Scientist: How does this minibinder sit on its target, an acyl-CoA thioesterase from Neisseriales?

Target: MPAFLKPVEIRWSDIDANRHMRHSAYADLCTHARVEWLQATGFGADYFARHGFGPVLFKESTEYLREARLGDRLTVDVELLGASADAARWRFRQTMRRDDGVAVAVHEVAGAWLDLAARKLIAPPDAMQAAMATLPKCADFAELPAPRDKAAADA

Starting design: MRRVPNSSSIRMYFKAKDGSKLFVYLYLVEDEDGKIRVAPELENENRGIMYVDYRRPLEEALKDYSDLLSEEDRKKIVEHAKMLLFFSKPR

Predicted complex (target, then binder):
Amino acid sequence: MPAFLKPVEIRWSDIDANRHMRHSAYADLCTHARVEWLQATGFGADYFARHGFGPVLFKESTEYLREARLGDRLTVDVELLGASADAARWRFRQTMRRDDGVAVAVHEVAGAWLDLAARKLIAPPDAMQAAMATLPKCADFAELPAPRDKAAADA
Amino acid sequence: MRRVPNSSSIRMYFKAKDGSKLFVYLYLVEDEDGKIRVAPELENENRGIMYVDYRRPLEEALKDYSDLLSEEDRKKIVEHAKMLLFFSKPR
């Protein structure tokens, strides 16, 4: 499956004095891409409200490979890096690229679906599991282990 | 009021109705009553940074900028703000 690709535009206020994009902007652009992927696959705010669950992030990281400058044309994708068998827990990798194909940053998140009332990690509804299965898998994709020890399994 | 630390935020881009570039930054704040709200910050290439009163209902507050934002764009911002409220980080 082709990666979900979202065009991004650099805000001049996100450019520092050295004409480079501020680090916090990468994470926010990646969050926007995940939100738009969810919306595009049928999971808007009304869906989360009706089903009483939402995503929780445990960890996020960004590796900065090249500078991004004002005027660069960039895209960000969403790929599946890992998931538990029930899709309750997940990892995504998102690569931000220039239009010449050069990767400027790689952003990774690890998280889970949370039942908002019970405050417990849950397997999401079948429709969400199916949507996650449509994401391209990273070459280094790994199924996340079943939770025999939740703290160790999430590390 | 204060920005919620370590919370998710979203940077959005729009072509404004006058053809100019408009960016919308959505982030979480805690108001005086302890309620979590979404605060929008707008930045237009011709007008600079424009803050929106987070205490007003977002859809109504965005109508103040209807000369820049179409109804469709305002609805998109509201929907993204609603999505952001479901995102959380561990306590």

Colleague: Its strands lie against target residues Glu9 to Asp14 and the helix bearing Asp28 and His32. Its second helix lays Met83, Phe86 and Phe87 across a largely hydrophobic target surface that includes Val35, Phe48 and Pro55. All structures and outcomes here come from a prediction model, with nothing measured in a lab.

Scientist: What does Y13H do in the binder's first strand?

Colleague: Predicted binding is improved, and this design becomes the baseline. Tyrosine rests against target Glu9, while histidine touches Val8 too. The smaller ring may let the sheet settle closer, since binder Tyr25 now reaches target Arg11.

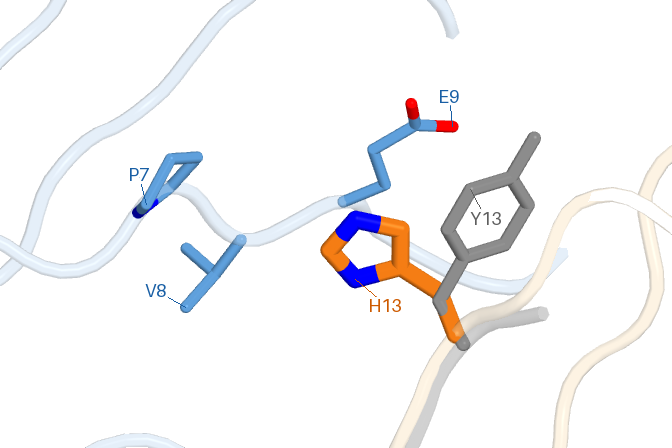
Y13H beside target Pro7, Val8 and Glu9, with the old side chain gray, the new one orange and target residues blue. Only one of the repeated predictions is pictured each time, with dashes for its possible hydrogen bonds; the discussion ignores those that don't recur across predictions.

Scientist: And R11Y+F87D, in the first strand and second helix?

Colleague: That design is far less likely to bind, by the model. Binder Arg11 had salt bridges to target Asp14 and Asp28, and Phe87 lay against target Val35, Leu38 and Pro55. No reliable pose emerges to show new contacts. A carboxylate on that greasy surface is plausibly costly, but either swap could be responsible.

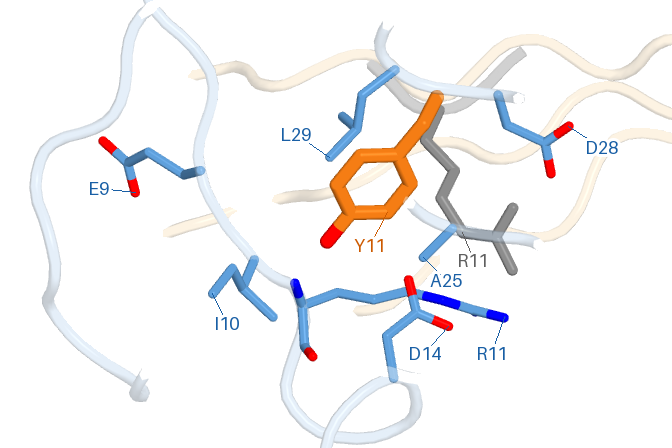
R11Y overlaid on the earlier pose, near target Arg11, Asp14, Asp28 and Leu29.

Scientist: What about S9A, in the loop before the first strand?

Colleague: It comes out ahead in the prediction and is kept. Serine sat against target Asp28, whereas alanine only grazes Asp28 and Thr31. The contacts don't clearly explain the gain.

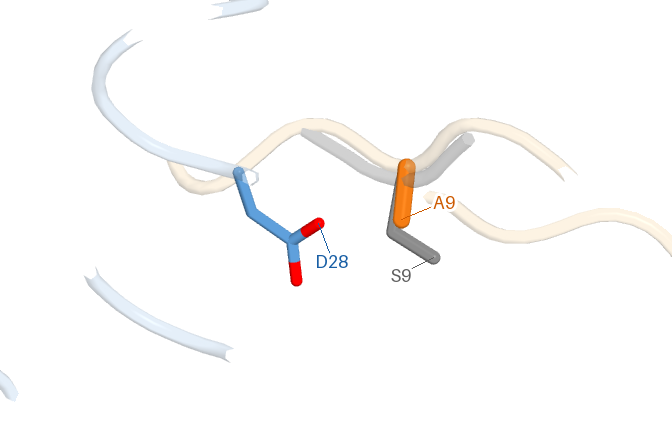
S9A beside target Asp28.

Scientist: How does R11V+P90F fare?

Colleague: Predicted affinity is higher, and both swaps join the baseline. Binder Val11 gives up arginine's salt bridges but keeps the backbone hydrogen bond to target His32, and touches target Leu29 and Arg11 without charge repulsion. At the end of the second helix, position 90 trades target Val56 and Phe58 for Phe53, Gly54, Leu114 and Leu116, a nonpolar patch suited to a phenyl ring. Either change could account for the gain.

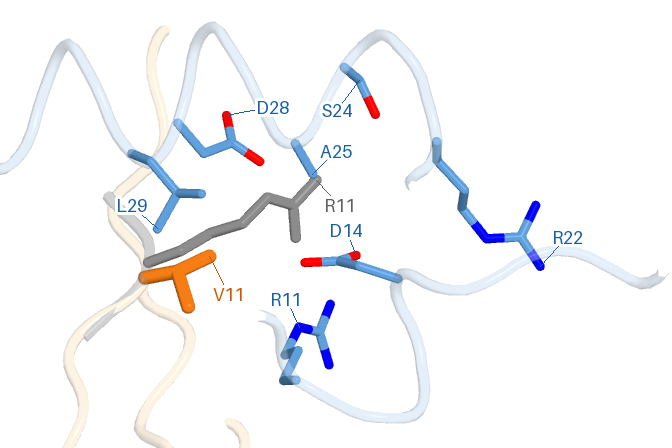
R11V among target Arg11, Asp14, Asp28 and Leu29.

Scientist: What happens with E41I+F90N?

Colleague: Predicted binding is greatly reduced. In the third strand, isoleucine loses glutamate's salt bridge to target Arg11 and finds no lasting partner. Polar Asn90 leaves the hydrophobic patch and only skims target Val56, Leu57 and Arg119. Both losses may contribute.

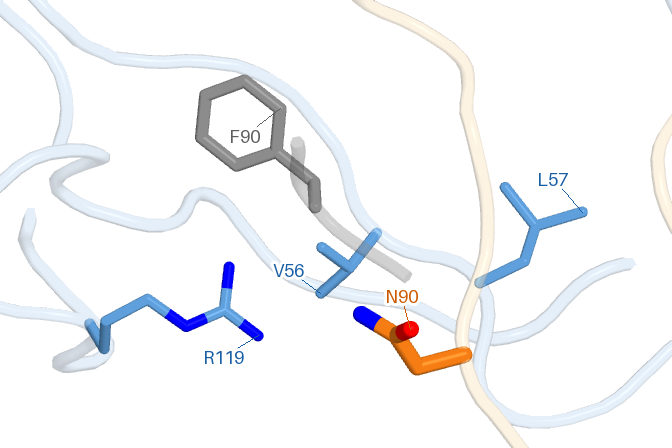
F90N near target Val56, Leu57 and Arg119, with the old binder overlaid on the new pose.

Scientist: And H13R+F23Y, in the first and second strands?

Colleague: It falls far behind in the prediction. Binder Arg13 gains a salt bridge to target Asp14 but loses Val8. Binder Phe23 spanned target Glu9 through Trp12, while tyrosine keeps only Arg11, and the binder shifts. The new charge pair apparently cannot make up for the disturbed fit.

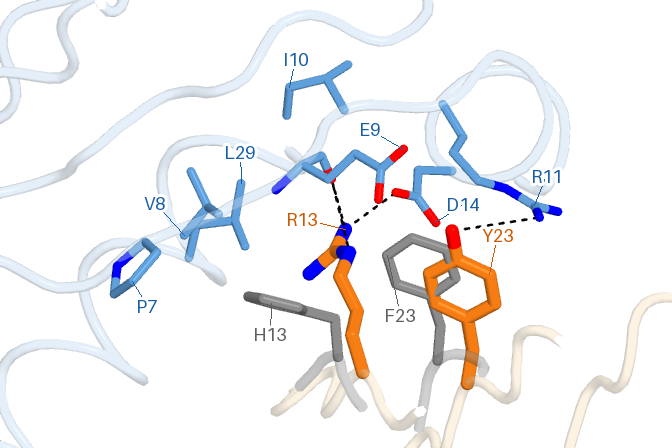
H13R+F23Y along target Pro7 to Arg11, with Asp14 and Leu29.

Scientist: What does K89R do in the second helix?

Colleague: Predicted binding is essentially unchanged, so lysine stays. Both long side chains lean on target Leu116, and an added backbone hydrogen bond to target Arg119 brings no evident benefit.

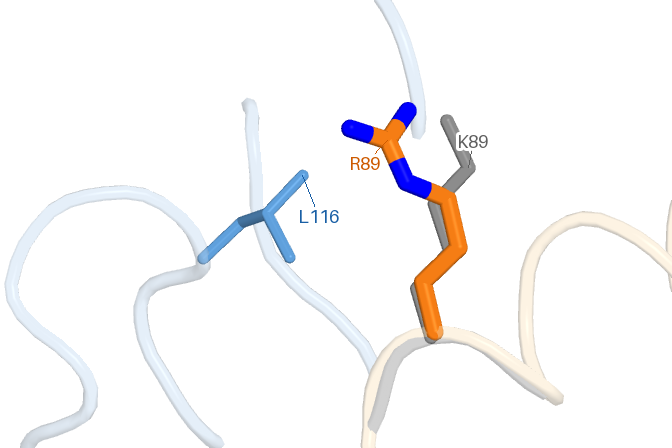
K89R beside target Leu116.

Scientist: And K21R, in the second strand?

Colleague: It comes out about level in the prediction and isn't adopted. Either positive residue pairs with target Glu9 and lies against Trp12, so they seem interchangeable.

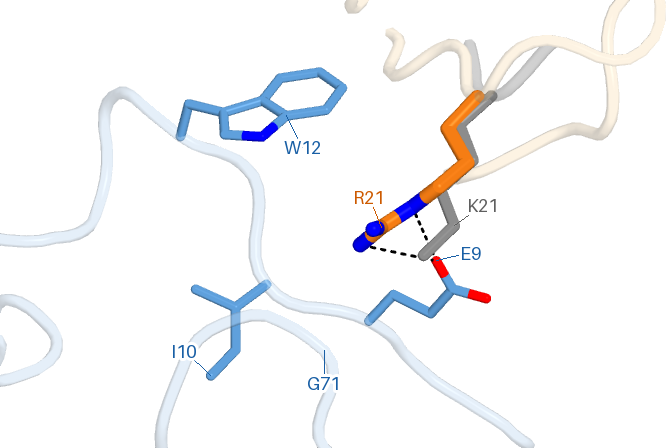
K21R near target Glu9 and Trp12.

Scientist: What about A9R?

Colleague: It is predicted to weaken binding greatly. Where alanine made little contact, arginine forms salt bridges with target Asp14 and Asp28 and hydrogen bonds with Ser13. But it also approaches the target's positive Arg22, and binder Ile10 and Val11 lose packing. Its bulk may pry the first strand out of place.

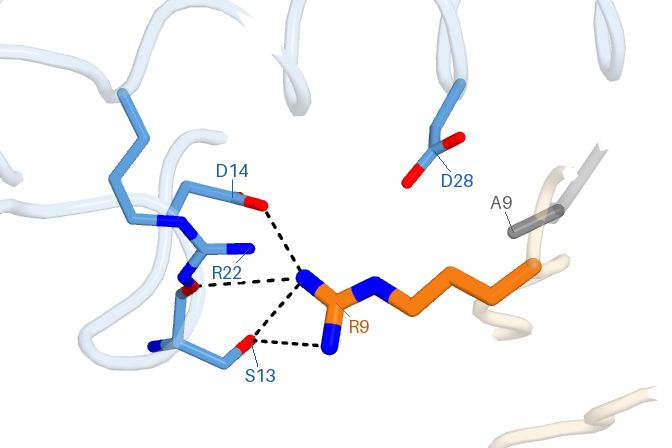
A9R among target Ser13, Asp14, Arg22 and Asp28.

Scientist: How does I10Q+F23I do?

Colleague: Predicted affinity is much lower. Binder Ile10 touched target Thr31, His32 and Val35, but polar glutamine retains only His32. Binder Ile23 reaches only target Arg11, and the pose moves. Both strands seem to lose useful nonpolar coverage, though their shares can't be separated.

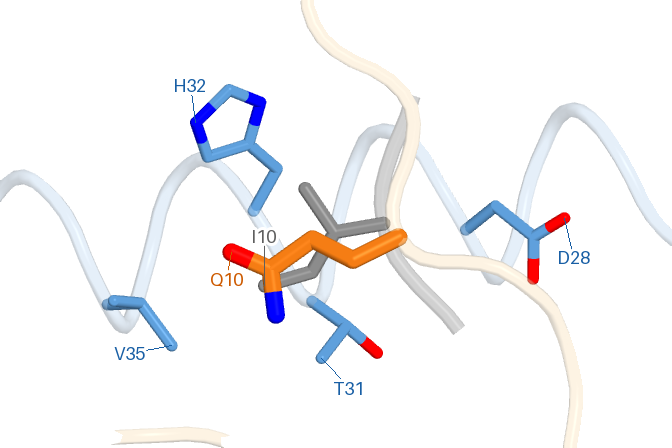
I10Q facing target Asp28, Thr31, His32 and Val35.

Scientist: And E43D, in the third strand?

Colleague: Predicted binding is reduced. Like glutamate, aspartate pairs with target Arg11 and contacts Trp12 and Ser13. However, binder Ile10 and Val11 lose some packing, so perhaps the shorter side chain keeps its partners by tugging on the sheet.

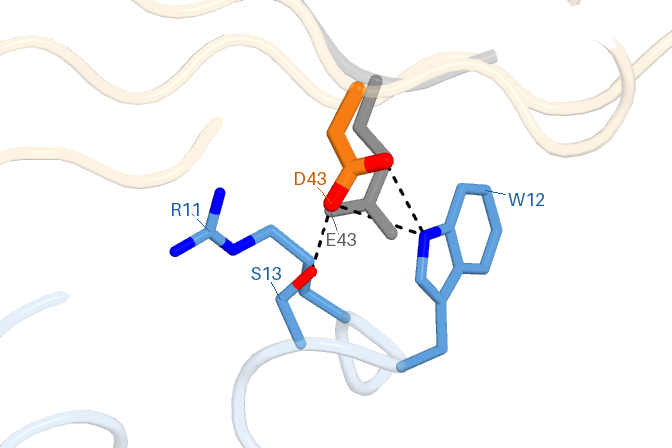
E43D beside target Arg11, Trp12 and Ser13.

Scientist: What does F90L do?

Colleague: The design is about as likely to bind, by the model, and phenylalanine stays. Leucine still covers target Gly54, Leu114 and Leu116, exchanging Phe53 for Pro55. That suggests hydrophobic bulk matters more here than an aromatic ring.

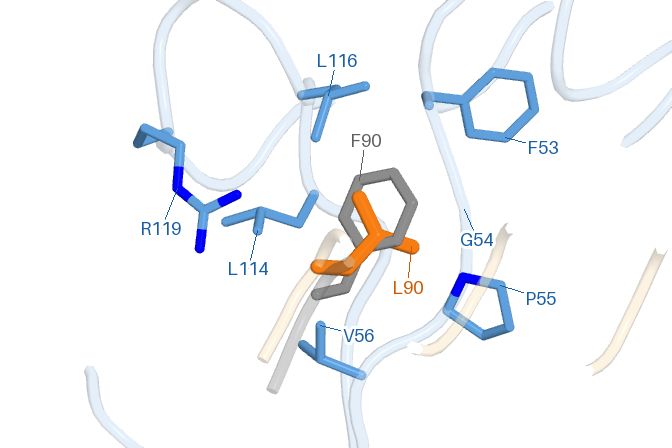
F90L among target Phe53, Gly54, Pro55, Leu114 and Leu116.

Scientist: What about F23Y+E79D?

Colleague: It comes out behind in the prediction. Binder Tyr23 again holds only target Arg11, perhaps because its hydroxyl fits poorly along that stretch. In the second helix, either acid at position 79 merely brushes target Gln39. That makes tyrosine the likelier cause, though it isn't tested alone.

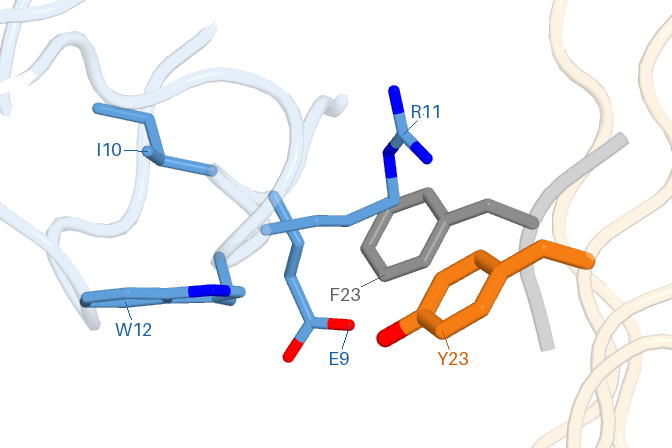
F23Y beside target Glu9, Ile10, Arg11 and Trp12.

Scientist: And K21E?

Colleague: Predicted affinity is lower. Glutamate still lies against target Trp12, but the salt bridge to target Glu9 is gone. Since arginine is tolerated here, the positive charge appears to be what counts.

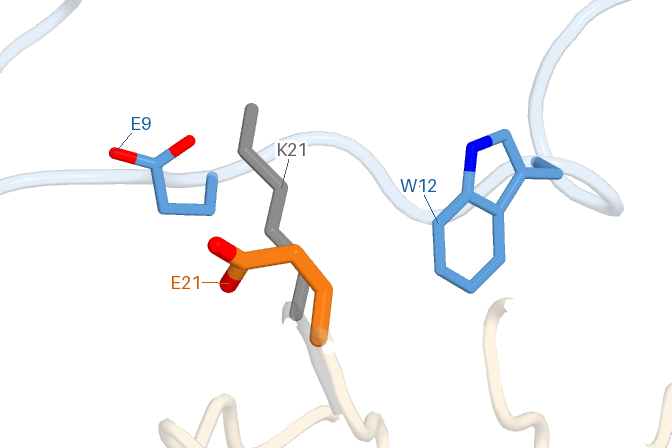
K21E near target Glu9 and Trp12.

Scientist: What happens with E45F, in the loop after the third strand?

Colleague: Predicted binding stays about the same, so glutamate remains. Either residue rests on target Trp12. Any benefit from pairing rings may be offset as binder Lys21 loses that tryptophan and binder Glu41 loses its salt bridge to target Arg11.

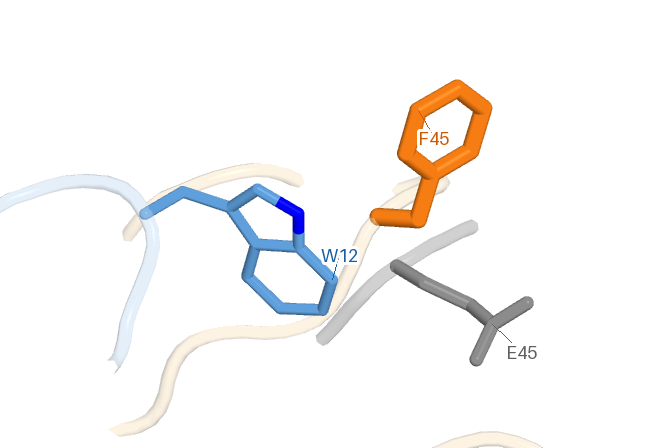
E45F beside target Trp12.

Scientist: How does A9S+F23Y fare?

Colleague: It is far less likely to bind, by the model. Serine hydrogen bonds to target Asp28, but binder Tyr23 gives up phenylalanine's broad contact and hardly reaches target Glu9. Binder Glu41 also loses its salt bridge. Undoing the favorable alanine swap may compound a poor fit at position 23.

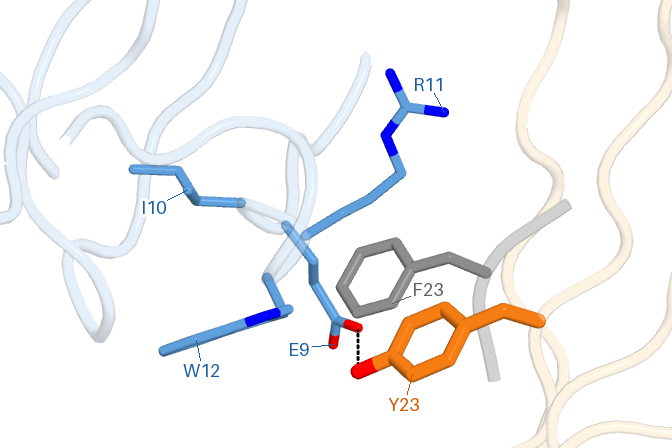
F23Y with target residues Glu9 through Trp12.

Scientist: And H13Y?

Colleague: Predicted binding is roughly unchanged, and histidine stays. Tyrosine keeps target Glu9 and loses Val8. Histidine's earlier advantage may therefore depend on surroundings that have since changed.

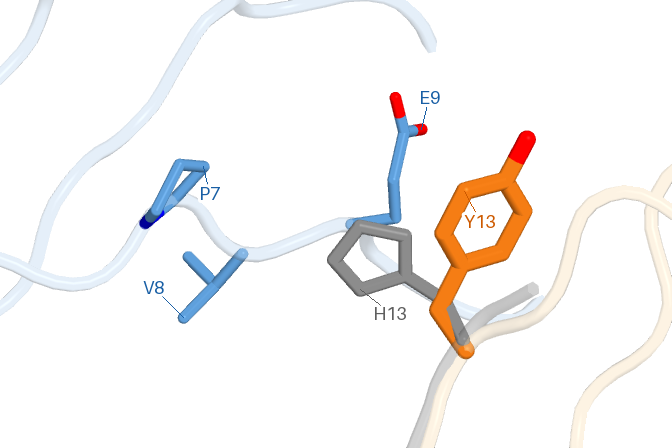
H13Y beside target Pro7, Val8 and Glu9.

Scientist: Which design is best overall?

Colleague: The baseline carrying S9A+R11V+Y13H+P90F. It comes out far ahead of the start in the prediction, with a confidently modelled interface.

Final design: MRRVPNSSAIVMHFKAKDGSKLFVYLYLVEDEDGKIRVAPELENENRGIMYVDYRRPLEEALKDYSDLLSEEDRKKIVEHAKMLLFFSKFR

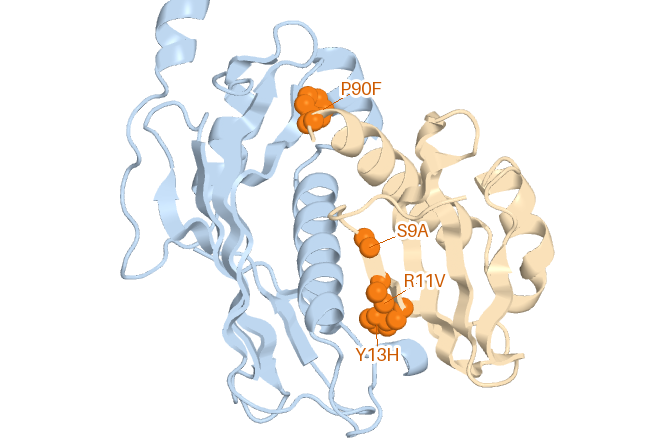
The final complex, with the target pale blue, the binder pale orange and side chains that differ from the start as orange spheres.

Scientist: So what does this target want from a binder?

Colleague: The predictions favor hydrophobic packing flanked by matched charges. On the binder's second helix, Met83, Phe86 and Phe87 cover the surface around target Phe48, while phenylalanine or leucine at 90 reaches target Leu114 and Leu116. Binder Lys76 and His80 engage target Glu36, though they, like Met83 and Phe86, are never varied.

On the sheet side, the predictions favor a small alanine at binder position 9, nonpolar Ile10 and Val11, histidine or tyrosine at 13, and Phe23 spanning target Glu9 to Trp12. The evidence for 10, 11 and 23 comes from paired swaps. A positive residue at 21 suits target Glu9, and glutamates at 41 and 43 meet target Arg11, with the longer acid preferred at 43.

They disfavor arginine at 9 and an acid at 21. Every design that replaces Phe23 or puts a polar side chain at 10, 87 or 90 also falls behind. Extra salt bridges bring no predicted gain here when they come at the cost of the sheet's packing.